The starting design is a nanobody directed at a DUF3024 domain-containing protein from Desulfuromonadia.

Target: MALPELVKRSVETKLQRYCEQKVPSDVPLRILYTLRGNSVTIIESRPHYCENDRWVEVPVAQFRFSPEQRLWSLYWADRNLRWHPYEGLDPDPKIETLLQEIDRDPTCIFWG

Starting nanobody: DVQLVESGGGSVQAGGSLRLSCAASGKSIIFFAMGWFRQAPGKEREGVAAGNFFYGKTYYADSVKGRFTVSLDNAENTVYLQMNSLKPEDTALYYCAANVYGRYNVYDPDAVDYWGQGTQVTVSS

Modelled complex:
């Protein structure tokens, strides 16, 4: 299932801004997002620590939209790359609320 | 390969201070998660402090908050643990720990990719 078009455009604008502002352009890390169906995944792309020219993508956060409830839910990835509901924030109608929470990162689970 | 070598351990009276060092070789650690664990005799290894210094995130166990500070010297590729106001219950073998992808916290030793050998800290009454 895909996001409604107006929601999709708003999401893309907000995610692009967040990802561009998260790290300086002069470091070898990039923050990216993917949009698949009703899910947005924020990804850190970095060089492999020991293999030259290999890049790795490390999942940071995932936002899942429920069309029925019209709410976004925040997920975090464990070290085995499995997604779990983030319990520090209830589902919210505004994706900005989730972006603010991951940026504040009070438990250090996203950026720490 | 990454090697971690701790130093700075020793014996100190309660209320004293020590600074532990963890020199890393092989790779620059600015983008790693780096931290410290400790293990007292008869106890499980526990997380003490950690940092993802690129994002400016540090993490401390409740028992050491306000007394211990973790920091990075990027030029020396070395992580420090400054331990102030030491108590006898801080007596333990202290280990430096690294996660090469920055997914480390003080409560998950299973996320550690590389361990140091450990350095003993003994705090007497």
């Amino acid at each position: 299932m895909a996001l409604p078009e107006l929601v999709k455009r708003s999401v893309e604008t907000k995610l692009q801004r967040y990802c561009e502002q998260k790290v300086p352009s002069d470091v070898p890390l990039r923050i990216l997002y993917t949009l698949r169906g009703n899910s947005v995944t924020i990804i850190e792309s970095r060089p492999h620590y020991c293999e030259n020219d290999r890049w790795v993508e490390v999942p940071v956060a995932q936002f899942r939209f429920s069309p029925e409830q019209r709410l976004w839910s925040l997920y975090w990835a464990d070290r085995n790359l499995r997604w779990h509901p983030y319990e520090g924030l209830d589902p919210d109608p505004k994706i900005e609320t989730l972006l603010q929470e991951i940026d504040r990162d009070p438990t250090c689970i996203f950026w720490g | 390969d990454v090697q971690l070598v701790e130093s700075g351990g020793g014996s100190v009276q309660a209320g004293g201070s020590l600074r532990l060092s963890c020199a890393a070789s092989g790779k620059s650690i600015i983008f790693f998660a780096m931290g410290w664990f400790r293990q007292a005799p008869g106890k499980e290894r526990e997380g003490v402090a950690a940092g993802n210094f690129f994002y400016g995130k540090t993490y401390y166990a409740d028992s050491v908050k306000g007394r211990f500070t973790v920091s990075l010297d990027n030029a020396e590729n070395t992580v420090y643990l400054q331990m102030n106001s030491l108590k006898p219950e801080d007596t333990a073998l202290y280990y430096c720990a690294a996660n090469v992808y920055g997914r480390y916290n003080v409560y998950d030793p299973d996320a550690v990719d590389y361990w140091g050998q450990g350095t003993q800290v003994t705090v007497s009454s």

All structures and outcomes here are computed, and none has been checked by experiment. Numbering is sequential along each chain, not by an antibody scheme, and residues belong to the nanobody unless marked as the target's.

In CDR1, F31 rests on target P28 and L29, and F32 on target Y49. In CDR2, F54 covers target V23, V27 and L29, while Y55 hydrogen-bonds to target E44. CDR3 reaches target R46, Y49, V56 and V58, and its D108 forms a salt bridge with target R79.

## Round 1: position 114

Y to F at position 114, in CDR3, improves predicted binding and gives the new running best. Tyrosine both packs against and hydrogen-bonds to target Y49, whereas phenylalanine keeps only the packing. The ring appears to be the useful part, though the contacts do not explain why losing the hydroxyl helps.

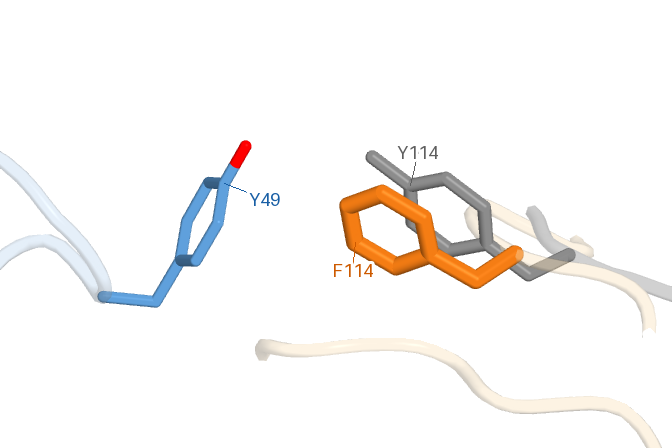
Y to F at position 114 beside target Y49, with the old side chain gray, the new one orange and target residues blue. Here and below, any dashes link polar atoms that lie close in one sampled model; the discussion ignores those that don't recur across predictions.

## Round 2: positions 55 and 110

Y to H at position 55 and D to W at position 110 are together predicted to be deleterious and are dropped. Histidine retains the hydrogen bond to target E44 and contact with target W111, but no longer covers target K22 and V23. In CDR3, neutral tryptophan only grazes target R79, where aspartate formed a salt bridge. Either loss could be responsible.

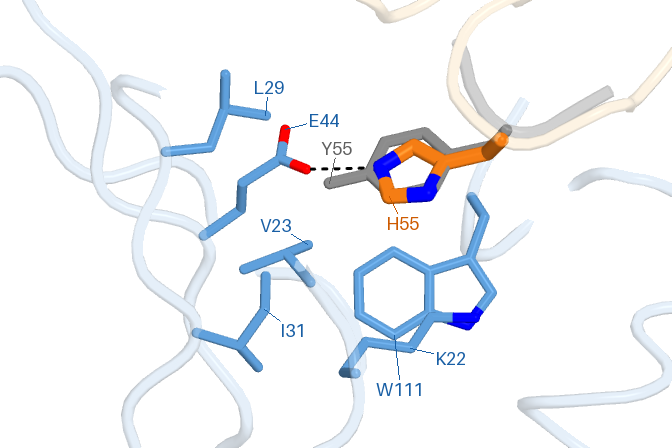
Y to H at position 55, with target K22, V23, E44 and W111.

## Round 3: position 32

With F to M at position 32, the design is expected to be a much weaker binder, so F32 stays. Phenylalanine lies against target Y49, but methionine finds no stable partner, and K27 loses its packing on target C50. A flat, rigid ring may support this part of CDR1 better than a flexible chain.

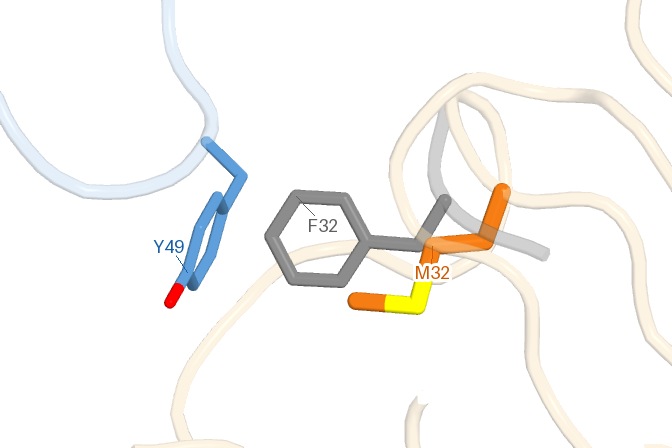
F to M at position 32, with target Y49.

## Round 4: positions 32 and 102

F to L at position 32 and G to W at position 102 reduce predicted binding, and neither is kept. Leucine only brushes target R46 and Y49, and the bulky tryptophan in CDR3 makes no lasting target contact. D108 and D110 lose their salt bridges to target R79, while D113 gains one. This suggests a rearranged loop, although the two substitutions cannot be judged separately.

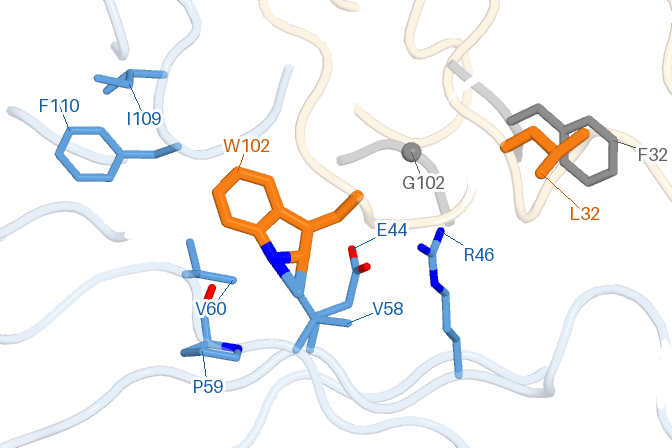
G to W at position 102 and F to L at position 32, with target E44, R46, V58 and F110.

## Round 5: positions 54 and 101

For F to N at position 54 with Y to Q at position 101, the predicted effect is negative, and the running best stands. Asparagine keeps contact with target L29 but leaves target V23 and V27. Glutamine trades tyrosine's packing on target V56 and V58 for a backbone hydrogen bond to target R46. Reduced cover of these nonpolar patches is a plausible cause.

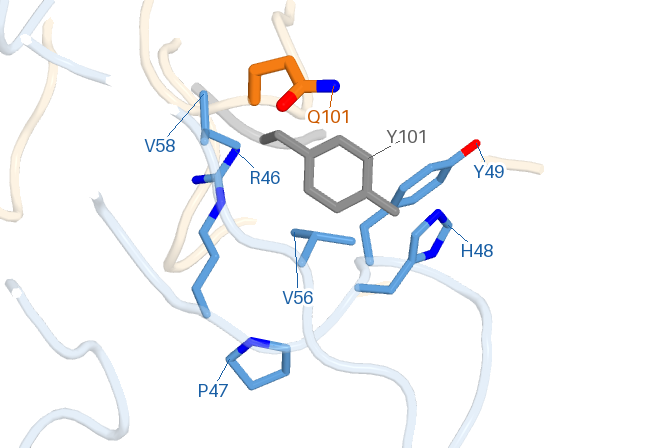
Y to Q at position 101, with target R46, V56 and V58.

## Round 6: positions 101 and 114

Y to F at position 101 and F to H at position 114 sharply reduce predicted binding and are discarded. The original rings pack on target V56 and V58 and on target Y49, respectively. The variant cannot be placed reliably on the target, so its contacts offer no explanation.

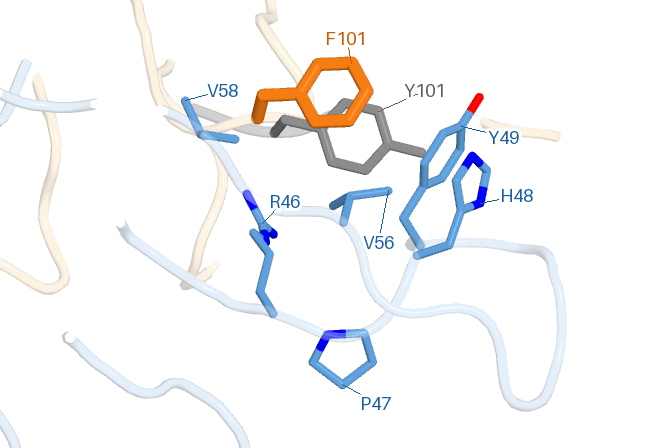
Y to F at position 101, with target R46, Y49, V56 and V58.

## Round 7: positions 32 and 57

F to W at position 32 and K to S at position 57 are jointly predicted to be beneficial, and both enter the running best. Tryptophan remains aromatic but touches target R46 and Y49 only lightly. Serine replaces lysine's broad packing and its bond to the backbone of target R104 with a hydrogen bond to target D105. K27 and Y101 gain hydrogen bonds to the backbone of target Y49, and Y59 packs on target C108. The benefit may come from how the loops settle, but neither substitution can be credited alone.

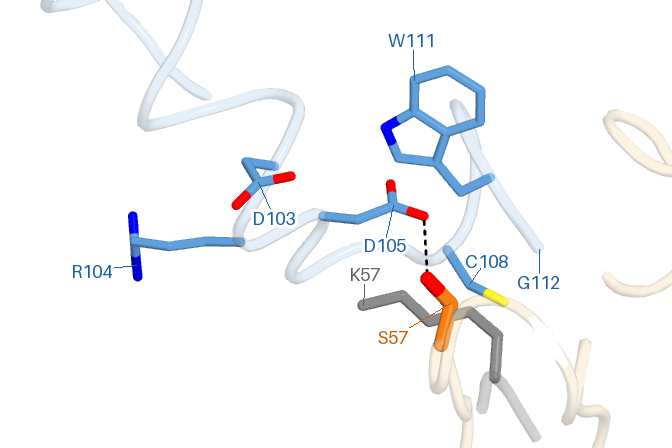
K to S at position 57, with target R104, D105, C108 and W111.

## Round 8: position 100

Predicted binding is reduced by V to T at position 100, so valine is retained. Both residues pack on target Y49 and bond through their backbone to target R46. However, Y101 loses its hydrogen bond to the backbone of target Y49, and R103 its backbone bond with target G112. Exchanging a methyl for a hydroxyl may unsettle CDR3 despite the similar shape.

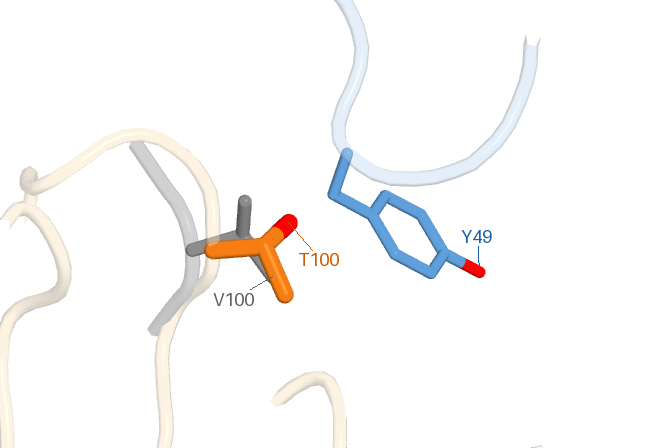
V to T at position 100, with target Y49.

## Round 9: position 52

N to L at position 52, in CDR2, has a strongly negative predicted effect and is not kept. Asparagine hydrogen-bonds to the backbone of target W111, whereas leucine can only pack against target W111 and G112. S57, Y101 and R103 also lose hydrogen bonds. The exposed target backbone here appears to need a polar partner.

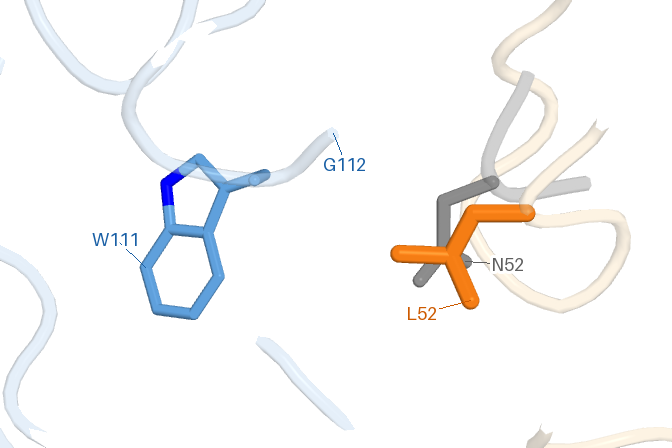
N to L at position 52, with target W111 and G112.

## Round 10: position 103

R to F at position 103, in CDR3, is expected to give a far weaker binder, and arginine stays. It forms a salt bridge with target E44, bonds to the backbone of target F110 and G112, and packs on target V58. Phenylalanine merely packs on target V58 and R79. The ring's lack of charge and hydrogen-bond donors probably accounts for the drop.

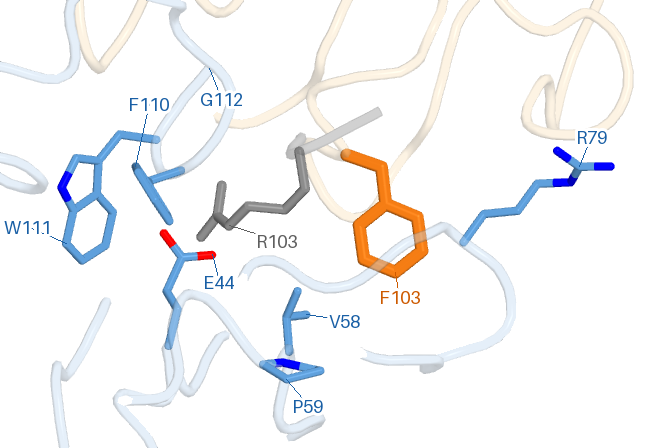
R to F at position 103, with target E44, V58, R79, F110 and G112.

## Round 11: positions 104 and 108

Y to K at position 104 with D to S at position 108 is predicted to be highly deleterious, leaving the running best unchanged. Tyrosine has no consistent target contact, while lysine bonds to the backbone of target A77 and I109 and packs on target D78 and R79. Serine, however, loses the salt bridge to target R79. Removing a negative charge and adding a positive one beside that arginine may outweigh the new bonds.

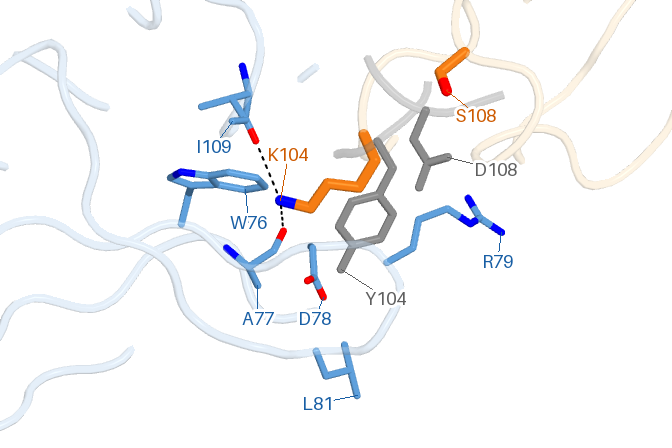
Y to K at position 104 and D to S at position 108, with target A77, D78, R79 and I109.

## Round 12: positions 101 and 105

Y to N at position 101 and N to V at position 105 improve predicted binding, and both are carried forward. The smaller N101 keeps contact with target R46 and V58 but gives up target Y49 and V56. Neither residue at position 105 steadily touches the target. R103 gains packing on target W111 and a bond to the backbone of target P59, and Y104 bonds to the backbone of target A77. An indirect effect on CDR3 shape seems likely, with each substitution's share unresolved.

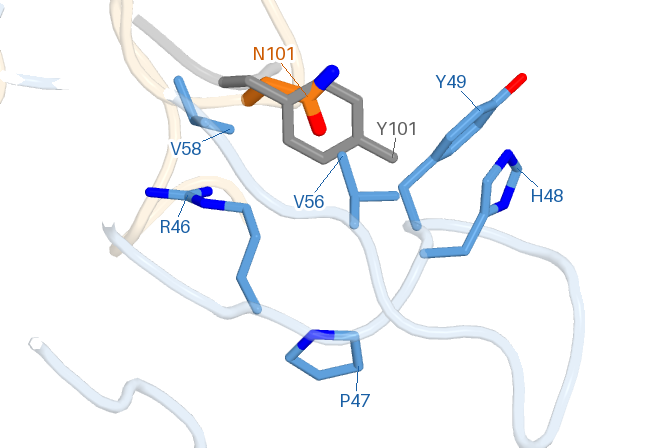
Y to N at position 101, with target R46, Y49, V56 and V58.

## Round 13: positions 101 and 114

N to Y at position 101 and F to Y at position 114 restore two starting residues. The predicted effect is negative, so N101 and F114 remain. Y101 regains target Y49 and V56 and hydrogen-bonds to target H48. Y114 still packs on target Y49, but W32 no longer does. The tyrosines may displace W32, although round 1 suggests that Y114 alone could explain the decline.

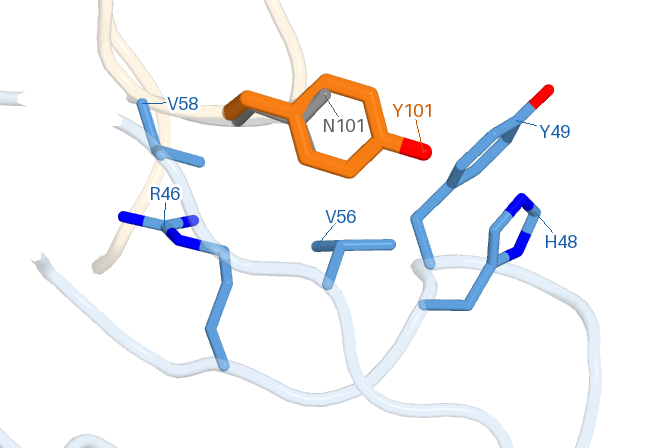
N to Y at position 101, with target R46, H48, Y49 and V56.

## Round 14: positions 31 and 103

With F to D at position 31 and R to Y at position 103, predicted binding is greatly reduced, and both are rejected. No trustworthy bound arrangement emerges. In the running best, F31 covers target V27, P28 and L29, a nonpolar patch ill suited to a charge, while R103 bonds to the backbone of target P59, I109 and F110. Either substitution could be disruptive, and round 10 already argues against a ring at 103.

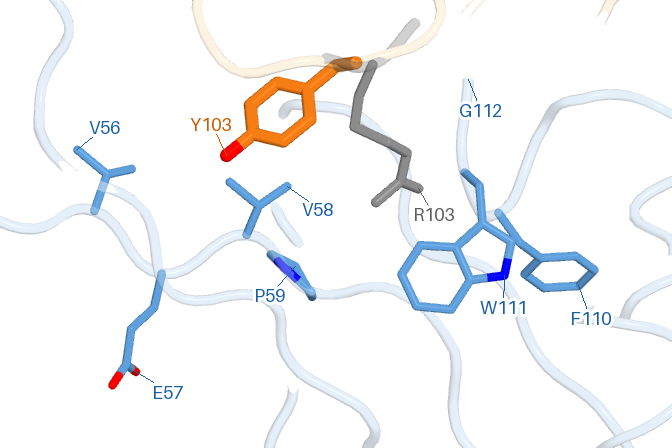
R to Y at position 103, overlaid on the earlier design's pose, with target P59, F110 and W111.

## Round 15: position 107

Y to F at position 107, in CDR3, is expected to make a weaker binder and is not adopted. Phenylalanine packs on target C108 and I109 but lacks tyrosine's hydrogen bond to the backbone of target T107. R103 also shifts, trading bonds to the backbone of target P59 and I109 for a salt bridge with target E44, close to the like-charged target R46. This hydroxyl appears to help position the loop.

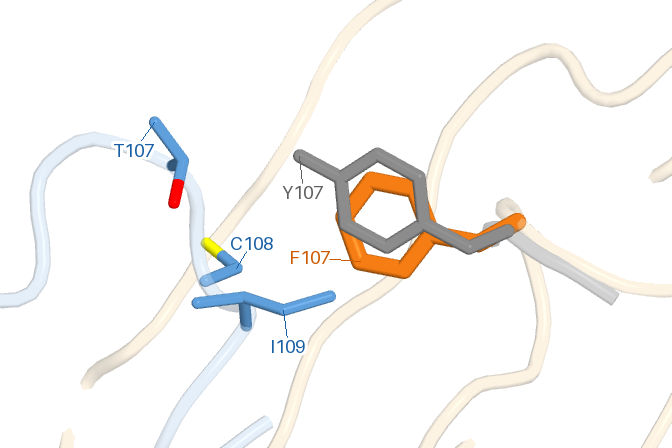
Y to F at position 107, with target T107, C108 and I109.

## Round 16: position 27

K to R at position 27, in CDR1, is predicted to be essentially neutral, and lysine stays. It only skims target Y49 and C50, whereas arginine bonds to the backbone of the former and packs on the latter. These seemingly peripheral contacts bring no clear gain.

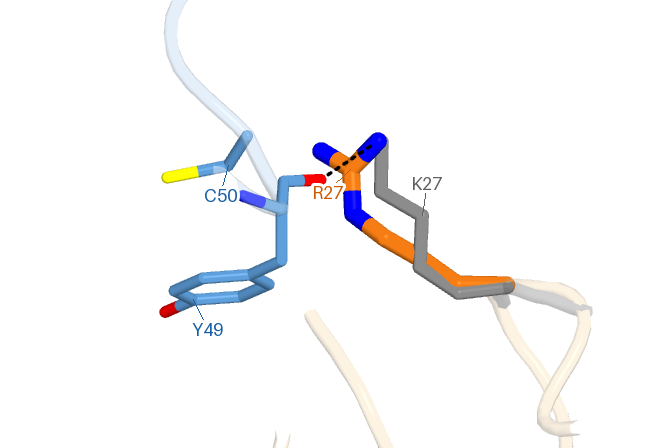
K to R at position 27, with target Y49 and C50.

## The final design and the target's preferences

The best design overall comes from round 12 and is expected to be a much stronger binder than the start. Its confidently modelled complex carries W32, S57, N101, V105 and F114.

Final nanobody: DVQLVESGGGSVQAGGSLRLSCAASGKSIIFWAMGWFRQAPGKEREGVAAGNFFYGSTYYADSVKGRFTVSLDNAENTVYLQMNSLKPEDTALYYCAANVNGRYVVYDPDAVDFWGQGTQVTVSS

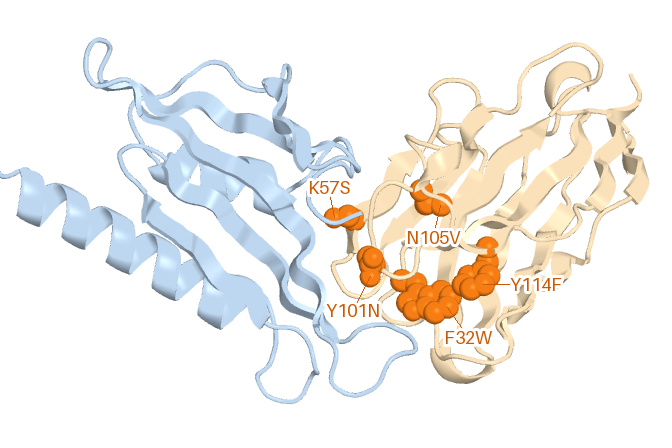
The final complex, with the target pale blue, the nanobody pale orange and side chains that differ from the start as orange spheres.

The predictions favor aromatic residues at 32 and 114, with nonpolar V100, around target Y49. They also favor keeping F31 and F54 over the target's nonpolar V23, V27 and L29, and Y55 against target E44, although these three were changed only in pairs.

Near the target's C-terminus, the clearest preferences are for hydrogen-bond donors that meet its backbone: N52, R103 and Y107. Acidic D108 and D110 suit target R79, while small polar S57 and N101 are supported only in combination with other substitutions.

The predictions argue against replacing those donors with nonpolar side chains, removing the ring at 32, adding a hydroxyl at 100 or 114, or making the surface facing target R79 more positive. Extra contacts at one position do not reliably improve predicted binding, particularly when neighboring residues lose theirs.